The target is a PE family protein from Streptomyces: MSVPQPVDINSRTYESVQRLLGELHRLLTEGEPEVERIRQATKDLADRAVQLAVKIDNADLESSHVTLTEDTSLDLLDAHRAMKLLSGVSKQLATEVNAVRVRHQQLYSGLHEVRKGRREKTPKPGFFT

The starting design is a 73-residue minibinder: MFKKFIDEALDKIEKAIVRLIVFVKKLAKARQDADDDDEDPDDPDDEDEDILKDLKSLKKEMFELLKLVKKKL

This is the structural model for those sequences.
Amino acid sequence: MSVPQPVDINSRTYESVQRLLGELHRLLTEGEPEVERIRQATKDLADRAVQLAVKIDNADLESSHVTLTEDTSLDLLDAHRAMKLLSGVSKQLATEVNAVRVRHQQLYSGLHEVRKGRREKTPKPGFFT
Amino acid sequence: MFKKFIDEALDKIEKAIVRLIVFVKKLAKARQDADDDDEDPDDPDDEDEDILKDLKSLKKEMFELLKLVKKKL
């Protein structure tokens, strides 16, 4: 009784794991500028809301309008903080994913190269009998 | 965990937008009522109009930010 080709399955498993980890690392790394763009835009809008609250106060409009605008800025600062935390966690995860990918490569790449070479070179056993 | 931070940011941005919608409506209604009552030649409209313009611009940019967060994240 033979199990169908576990060597071929393990070789495709190595390449699949490498591709998956590399793709995840790439997605996290490419997403970092977008998270930072959103974080900065949120901070900029909060700052504009503060500047607008100063304008409203200087124009002697109702104090409730100043409070509304200040509360708008506070909500935007809370969103900024959430995006800052997301940025930090995303960077940490990208680092960990790449460390796992490198470790997987170090542990299994030698076995993968041996299996790949056998498939490409079609060696003939007993060539020097 | 990423979803938690994204959802919190979305919630706060949406709350900020609701505040500005209410404020823009209140300010626009107050200006409409003043115009209907009296065509006063006093010119406070320059500062009030600048403030209303800034509020509308801020609201528009916050909607664009909300769309960006939902699309990219």
């Amino acid at each position: 009784m033979s199990v169908p080709q576990p060597v071929d399955i393990n070789s495709r498993t190595y390449e699949s794991v490498q591709r998956l980890l590399g793709e995840l690392h790439r997605l996290l790394t490419e997403g970092e500028p977008e998270v930072e763009r959103i974080r900065q835009a949120t901070k900029d809008l909060a700052d504009r809301a503060v500047q607008l609250a100063v304008k409203i106060d200087n124009a002697d409009l109702e104090s409730s309008h100043v409070t509304l605008t200040e509360d708008t800025s506070l909500d935007l600062l809370d969103a900024h903080r959430a995006m800052k935390l997301l940025s930090g966690v995303s960077k940490q995860l990208a680092t960990e994913v790449n460390a796992v990918r490198v470790r997987h490569q170090q542990l299994y790449s030698g076995l993968h190269e041996v299996r790949k070479g056998r498939r490409e070179k079609t060696p003939k056993p007993g060539f020097f009998t | 965990m990423f979803k938690k931070f994204i959802d919190e940011a979305l919630d706060k941005i949406e709350k900020a937008i609701v505040r500005l919608i209410v404020f823009v409506k209140k300010l626009a209604k107050a200006r409409q009522d003043a115009d209907d009552d009296d065509e006063d030649p006093d010119d406070p409209d320059d500062e009030d109009e600048d403030i209303l313009k800034d509020l509308k611009s801020l609201k528009k940019e916050m909607f664009e930010l909300l769309k960006l967060v939902k699309k990219k994240l």

The binder's two helices lie along a helical target surface. Much of this site is hydrophobic, including target I38, L45, L52, L68, L76 and L86, with charges at R48, K55, D71, D75 and D78. All structures and binding outcomes here are computed predictions, not measurements. Each design mutates the parent sequence, meaning the best binder so far.

## Design 1

Is binding gained or reduced with F2→M and E61→D?

Result: Gained, by prediction, and both mutations enter the parent sequence. Binder M2 still touches target L28, L86 and S90 but gives up V89 and L93. The shorter D61 keeps the salt bridge to target R48 while leaving L45. These contacts do not explain the gain, and neither mutation is isolated.

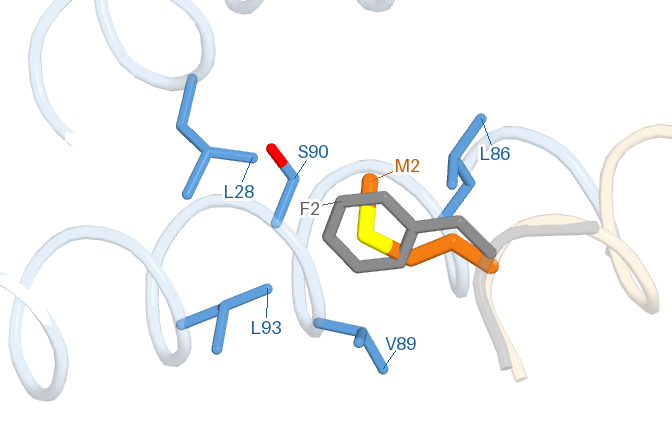
F2→M near target L28, L86, V89, S90 and L93, with the old side chain gray, the new one orange and target residues blue. Throughout, dashed lines are the polar contacts of just the one model drawn; the discussion ignores those that don't recur across predictions.

## Design 2

Are K15→S and P44→R together affinity-enhancing, affinity-reducing or affinity-neutral?

Result: Affinity-enhancing in the model, and both are kept. Binder K15 only grazes target D75, whereas S15 hydrogen-bonds to it, a plausible source of the gain. Loop position 44 has no lasting target contact before or after, while binder I51 newly meets target L61.

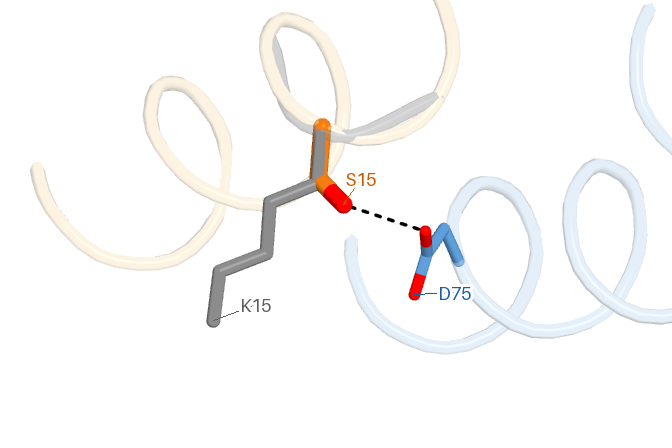
K15→S beside target D75.

## Design 3

Suppose A16→Y and L58→Q are present. Does this become a poorer binder?

Result: Yes, a far poorer one by prediction, so the parent sequence stands. In the parent, A16 rests against target L76, and L58 against target L45, R48 and A49. The mutant cannot be placed reliably. Crowding by tyrosine, a polar glutamine in greasy surroundings, or both could be responsible.

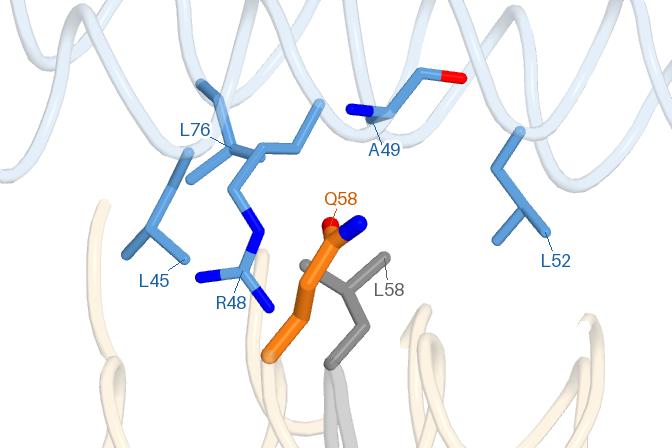
L58→Q among target L45, R48, A49, L52 and L76.

## Design 4

Suppose I6→V and D61→E are introduced. What happens to binding?

Result: It is predicted to weaken, and neither is kept. Binder V6 still contacts target L86, while E61 retains the bridge to target R48 and regains L45. The contacts offer no clear cause, and touching more of the target evidently need not help.

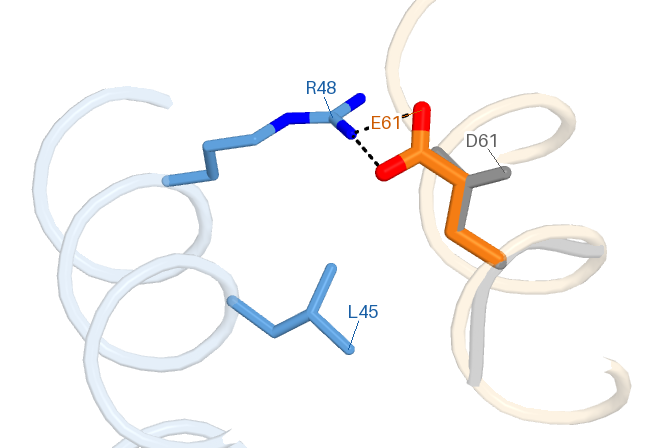
D61→E beside target L45 and R48.

## Design 5

How do K26→I and K72→L affect the thermodynamic favourability of binding?

Result: It goes up in the model, and both join the parent sequence. Binder I26 reaches target H65, where lysine has no stable partner. K72 only brushes target E34 and I38, but L72 settles against V35 and I38, as binder L73 releases target I38 and M83. Nonpolar side chains seem to suit these ends of the site, though their separate contributions are unknown.

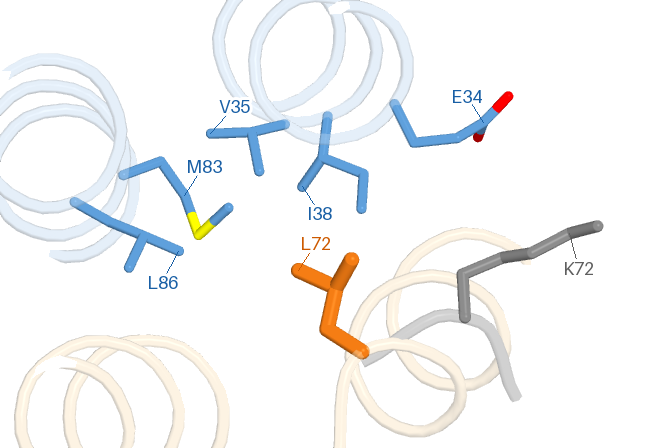
K72→L with target E34, V35, I38, M83 and L86.

## Design 6

Is binding gained or reduced with L20→F and F23→M?

Result: Predicted binding is reduced, and both are dropped. Binder F20 keeps target T72 and adds L52 and T69, while M23 holds target H65 and L68 but loses I56. Binder M62 also loses target T72, and binder M1 loses target V89. The new ring may disturb neighbouring packing, but either mutation could be at fault.

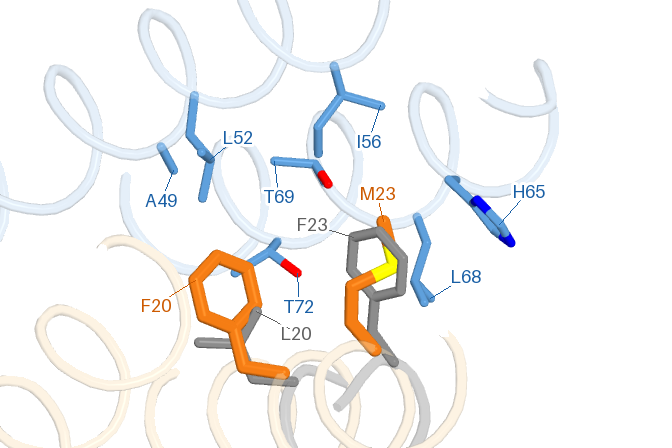
L20→F and F23→M among target L52, I56, H65, L68, T69 and T72.

## Design 7

Is R19→K affinity-enhancing, affinity-reducing or affinity-neutral?

Result: About neutral by prediction, so R19 stays. Arginine bridges to target D71 and D75; lysine keeps the D75 bridge but loses the D71 bridge and the T72 contact. The backbone of binder A16 gains a hydrogen bond to target D75. The D71 bridge thus appears dispensable, or its loss is offset.

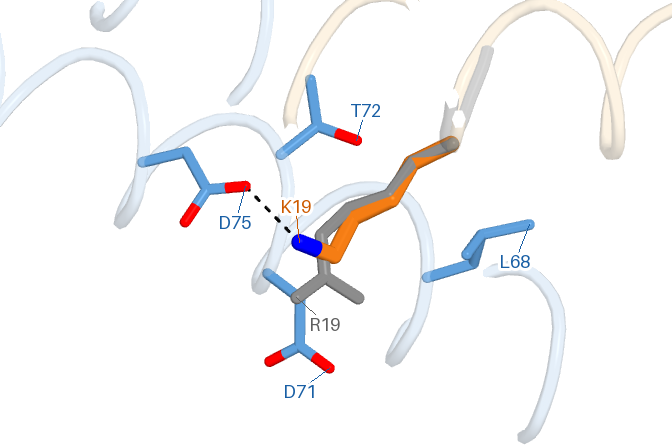
R19→K with target L68, D71, T72 and D75.

## Design 8

Suppose A16→L is present. Does the binder become poorer?

Result: Yes, far poorer in the model, and A16 stays. Leucine touches target D75 as well as L76, but binder A9, K12 and I13 all lose target A79. This lone mutation suggests that a bulky side chain here props the first helix away from the target, where alanine lets it lie close.

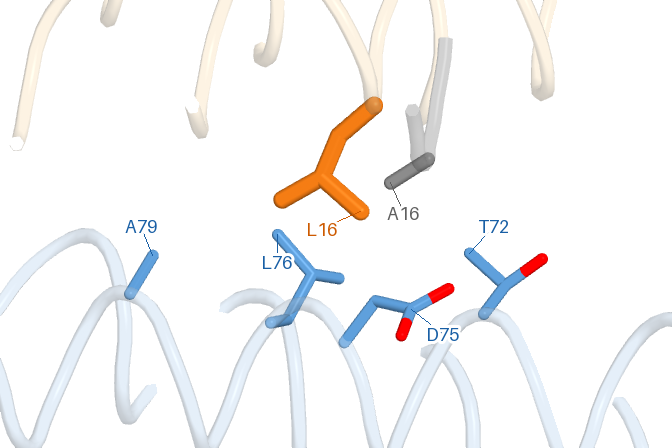
A16→L with target T72, D75, L76 and A79.

## Design 9

What happens to binding if F5→W and L72→K are introduced?

Result: It is expected to weaken, and neither is adopted. Binder W5 adds target A82 to L85, L86 and V89. K72 trades target V35 and I38 for E34, while binder L73 returns to target I38 and M83. Losing leucine's hydrophobic contacts is a reasonable explanation, although tryptophan may contribute.

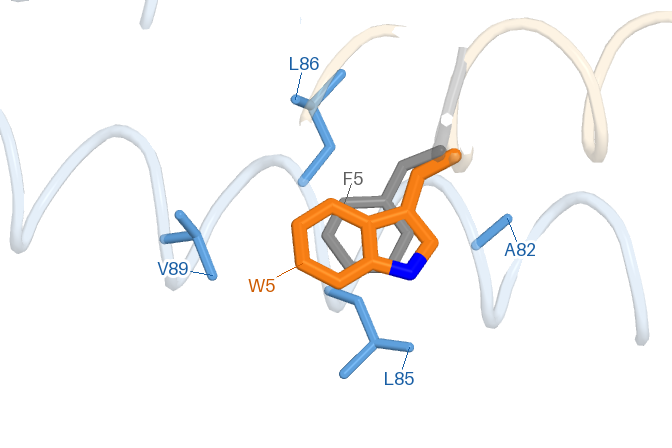
F5→W with target A82, L85, L86 and V89.

## Design 10

How is the favourability of binding affected by R19→K and D61→M?

Result: It goes down sharply in the model, so the parent sequence stands. Binder K19 behaves as it does alone, which points to position 61. M61 touches target L45 and R48 but cannot form a salt bridge, and binder S57 and L58 lose their hold on R48 too. The acid probably keeps that arginine positioned for its neighbours.

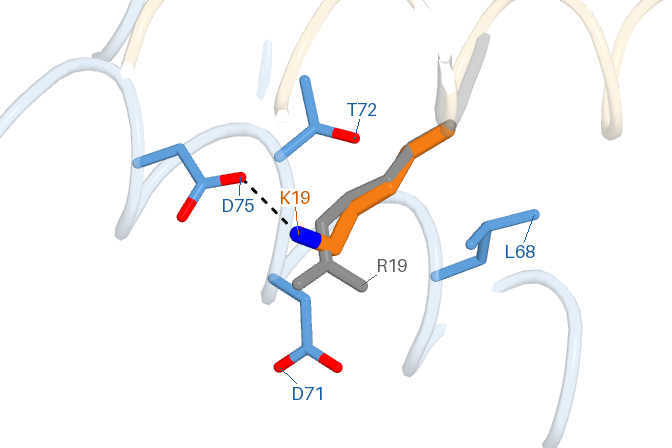
R19→K beside target L68, D71, T72 and D75.

## Design 11

Is binding gained or reduced with E8→Y and A16→W?

Result: Greatly reduced, by prediction, and both are discarded. In the parent, E8 touches target A82 and A16 touches target L76; the mutant has no dependable bound arrangement. Since leucine already seems too large at binder position 16, tryptophan is the likelier culprit.

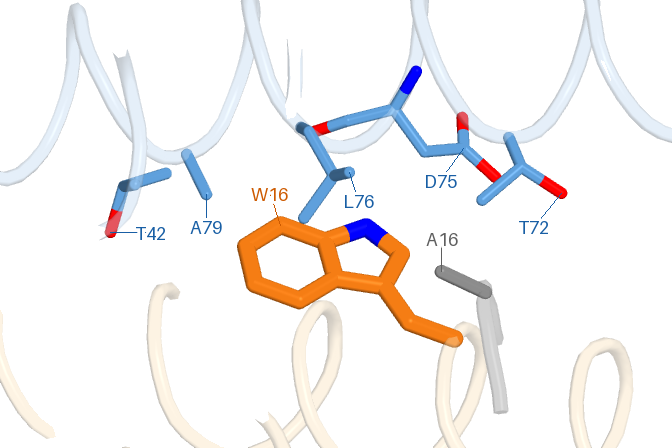
A16→W with target T42, T72, D75, L76 and A79.

## Design 12

Are A16→M and D54→V affinity-enhancing, affinity-reducing or affinity-neutral?

Result: Strongly affinity-reducing in the model, and neither is kept. The complex is too uncertain to read new contacts. Methionine may crowd the spot where binder A16 meets target L76, and valine cannot reproduce the salt bridge from binder D54 to target K55.

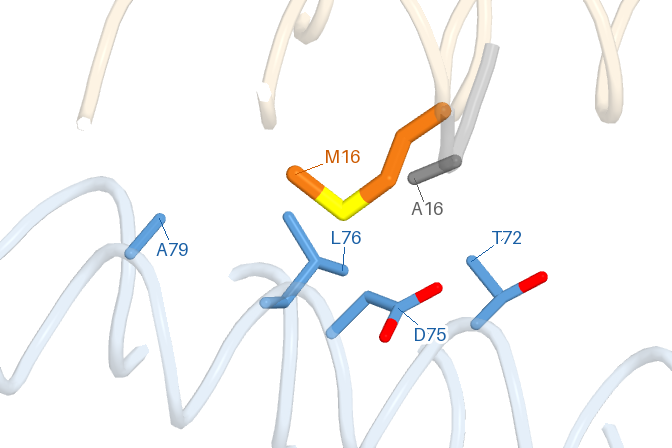
A16→M with target T72, D75, L76 and A79.

## Design 13

With L72→V present, is this a poorer binder?

Result: Yes, a much poorer one by prediction, so L72 stays. Valine keeps target I38 but no longer reaches V35, and binder F5 loses target V89. Being hydrophobic is apparently not enough here. Leucine's longer reach may matter, as may its greater tendency to form a helix.

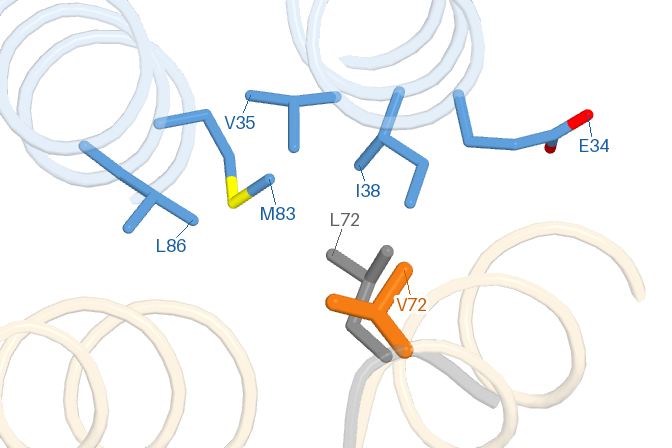
L72→V with target E34, V35, I38, M83 and L86.

## Design 14

Suppose F23→L is introduced. What happens to binding?

Result: It is predicted to improve, and L23 joins the parent sequence. Leucine retains target H65 and L68 but lets go of I56. Binder L58 gains target L52, while binder M1 and F5 lose target V89. The smaller side chain may let the helices seat more comfortably.

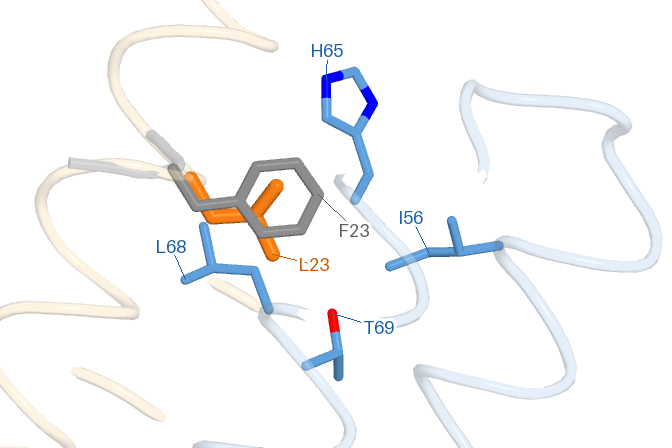
F23→L with target I56, H65, L68 and T69.

## Design 15

How does E8→F affect the favourability of binding?

Result: It is essentially unaffected in the model, and E8 stays. The ring keeps target A82 and adds D78, and binder K12 gains a salt bridge to target D75. Position 8 may be too peripheral for the extra contact to matter.

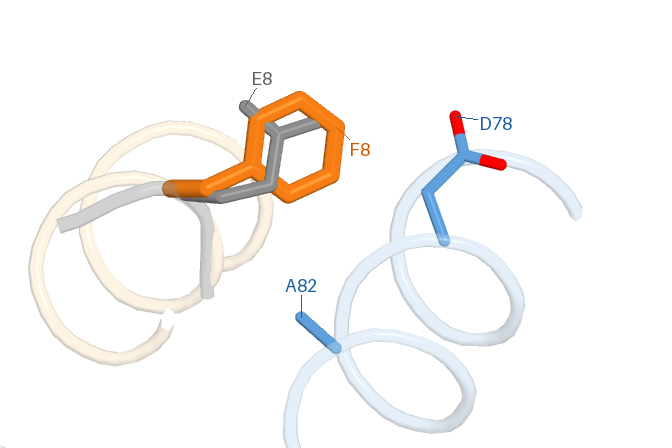
E8→F beside target D78 and A82.

## Design 16

Is binding gained or reduced with L55→F and L65→A?

Result: Reduced, by prediction, and both are dropped. Binder F55 extends from target L52 to I56 and T69, while binder I51 loses I56. Binder L65 nestles among target I38, A41, T42 and L45, whereas alanine merely skims L45. Leaving that hydrophobic patch uncovered is the likely cost.

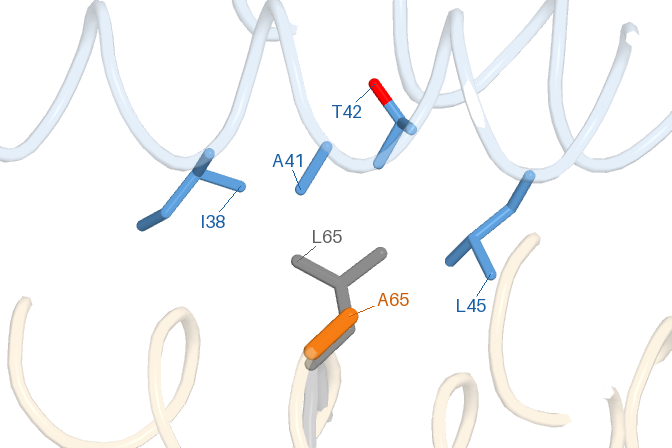
L65→A with target I38, A41, T42 and L45.

## Design 17

Are R19→K and L55→F affinity-enhancing, affinity-reducing or affinity-neutral?

Result: Roughly neutral in the model, and the parent sequence stands. Binder K19 again loses the bridge to target D71, and F55 again adds target I56 and T69. Because F55 is tolerated here, L65→A becomes the stronger suspect in the previous design.

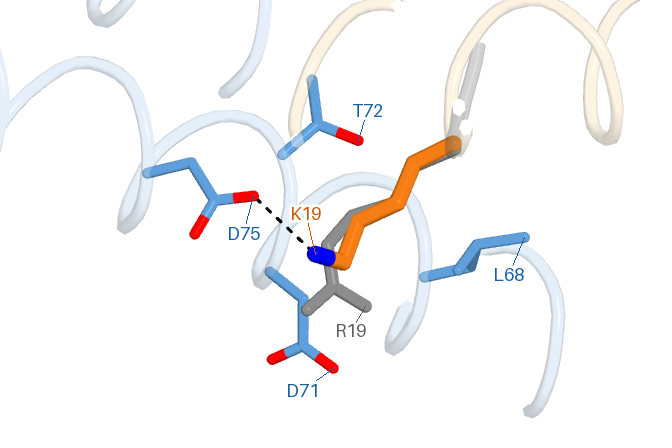
R19→K near target L68, D71, T72 and D75.

## Design 18

Suppose I51→V and D61→S are present. Does the binder become poorer?

Result: Yes, far poorer by prediction, and neither is kept. Binder V51 holds target I56 but loses K55. S61 touches target L45 and replaces the R48 salt bridge with a hydrogen bond. Binder L58 and L65 also lose target L52 and I38, respectively. A need for negative charge at position 61 fits, though the shorter V51 may share the blame.

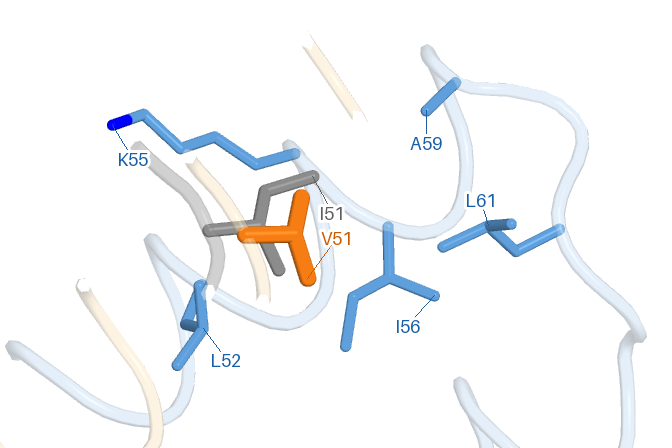
I51→V with target L52, K55, I56, A59 and L61.

## Design 19

What happens to binding with F5→L and E8→F introduced?

Result: Little change is predicted, and the parent sequence stands. Binder L5 preserves the contacts with target L85 and L86 and adds A82, while F8 repeats the contacts it makes alone. Position 5 therefore seems not to need an aromatic ring.

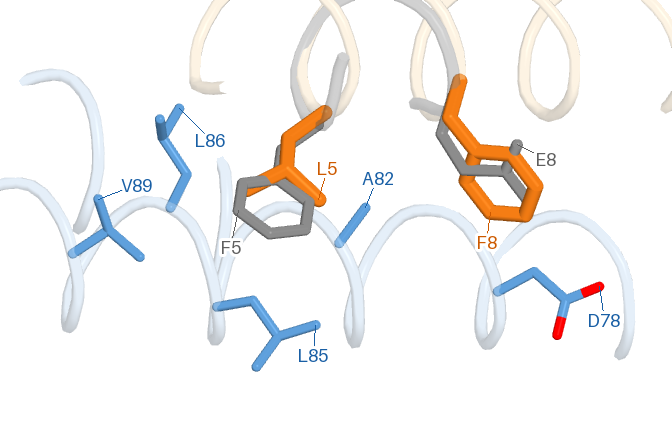
F5→L and E8→F with target D78, A82, L85, L86 and V89.

## What the target wants

The best binder overall is design 14: MMKKFIDEALDKIESAIVRLIVLVKILAKARQDADDDDEDPDDRDDEDEDILKDLKSLKKDMFELLKLVKKLL

It carries F2→M, K15→S, F23→L, K26→I, P44→R, E61→D and K72→L. Its predicted binding is far better than the starting design's, and its interface is modelled with confidence.

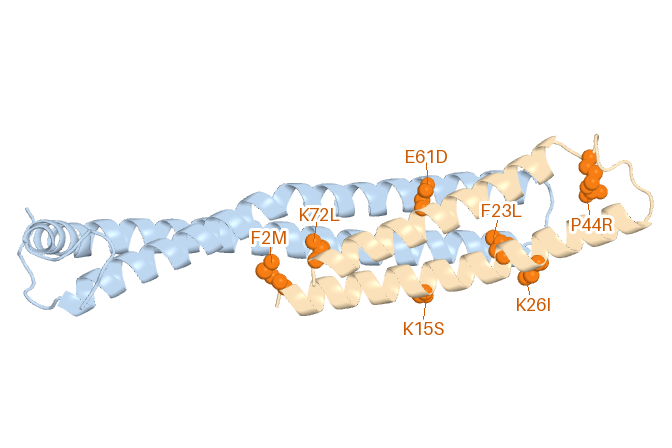
The whole final complex, with the target pale blue, the binder pale orange and side chains that differ from the start as orange spheres.

On the binder's first helix, the predictions favour a small residue at position 16, where alanine lies against target T72 and L76. Every design with something larger there fares far worse, although only leucine is tested alone. At position 23, leucine suits target H65 and L68 better than phenylalanine does. Binder S15, hydrogen-bonding to target D75, and I26, against target H65, each belong to a favourable pair of mutations.

On the second helix, the predictions favour an acid at position 61, probably aspartate, facing target R48. They also favour leucine at position 72 to reach target V35 and I38 and, by inference, leucine at position 65 to cover the patch around target T42 and L45. Binder positions 5, 8, 19 and 55 look more tolerant, accepting leucine, phenylalanine, lysine and phenylalanine, respectively, with little predicted change in the combinations tried.

The predictions argue against adding bulk at binder position 16, removing the charge at 61 or shortening the leucines at 65 and 72. Nor do they reward extra contacts for their own sake: they favour side chains whose size and charge fit the target surface opposite them.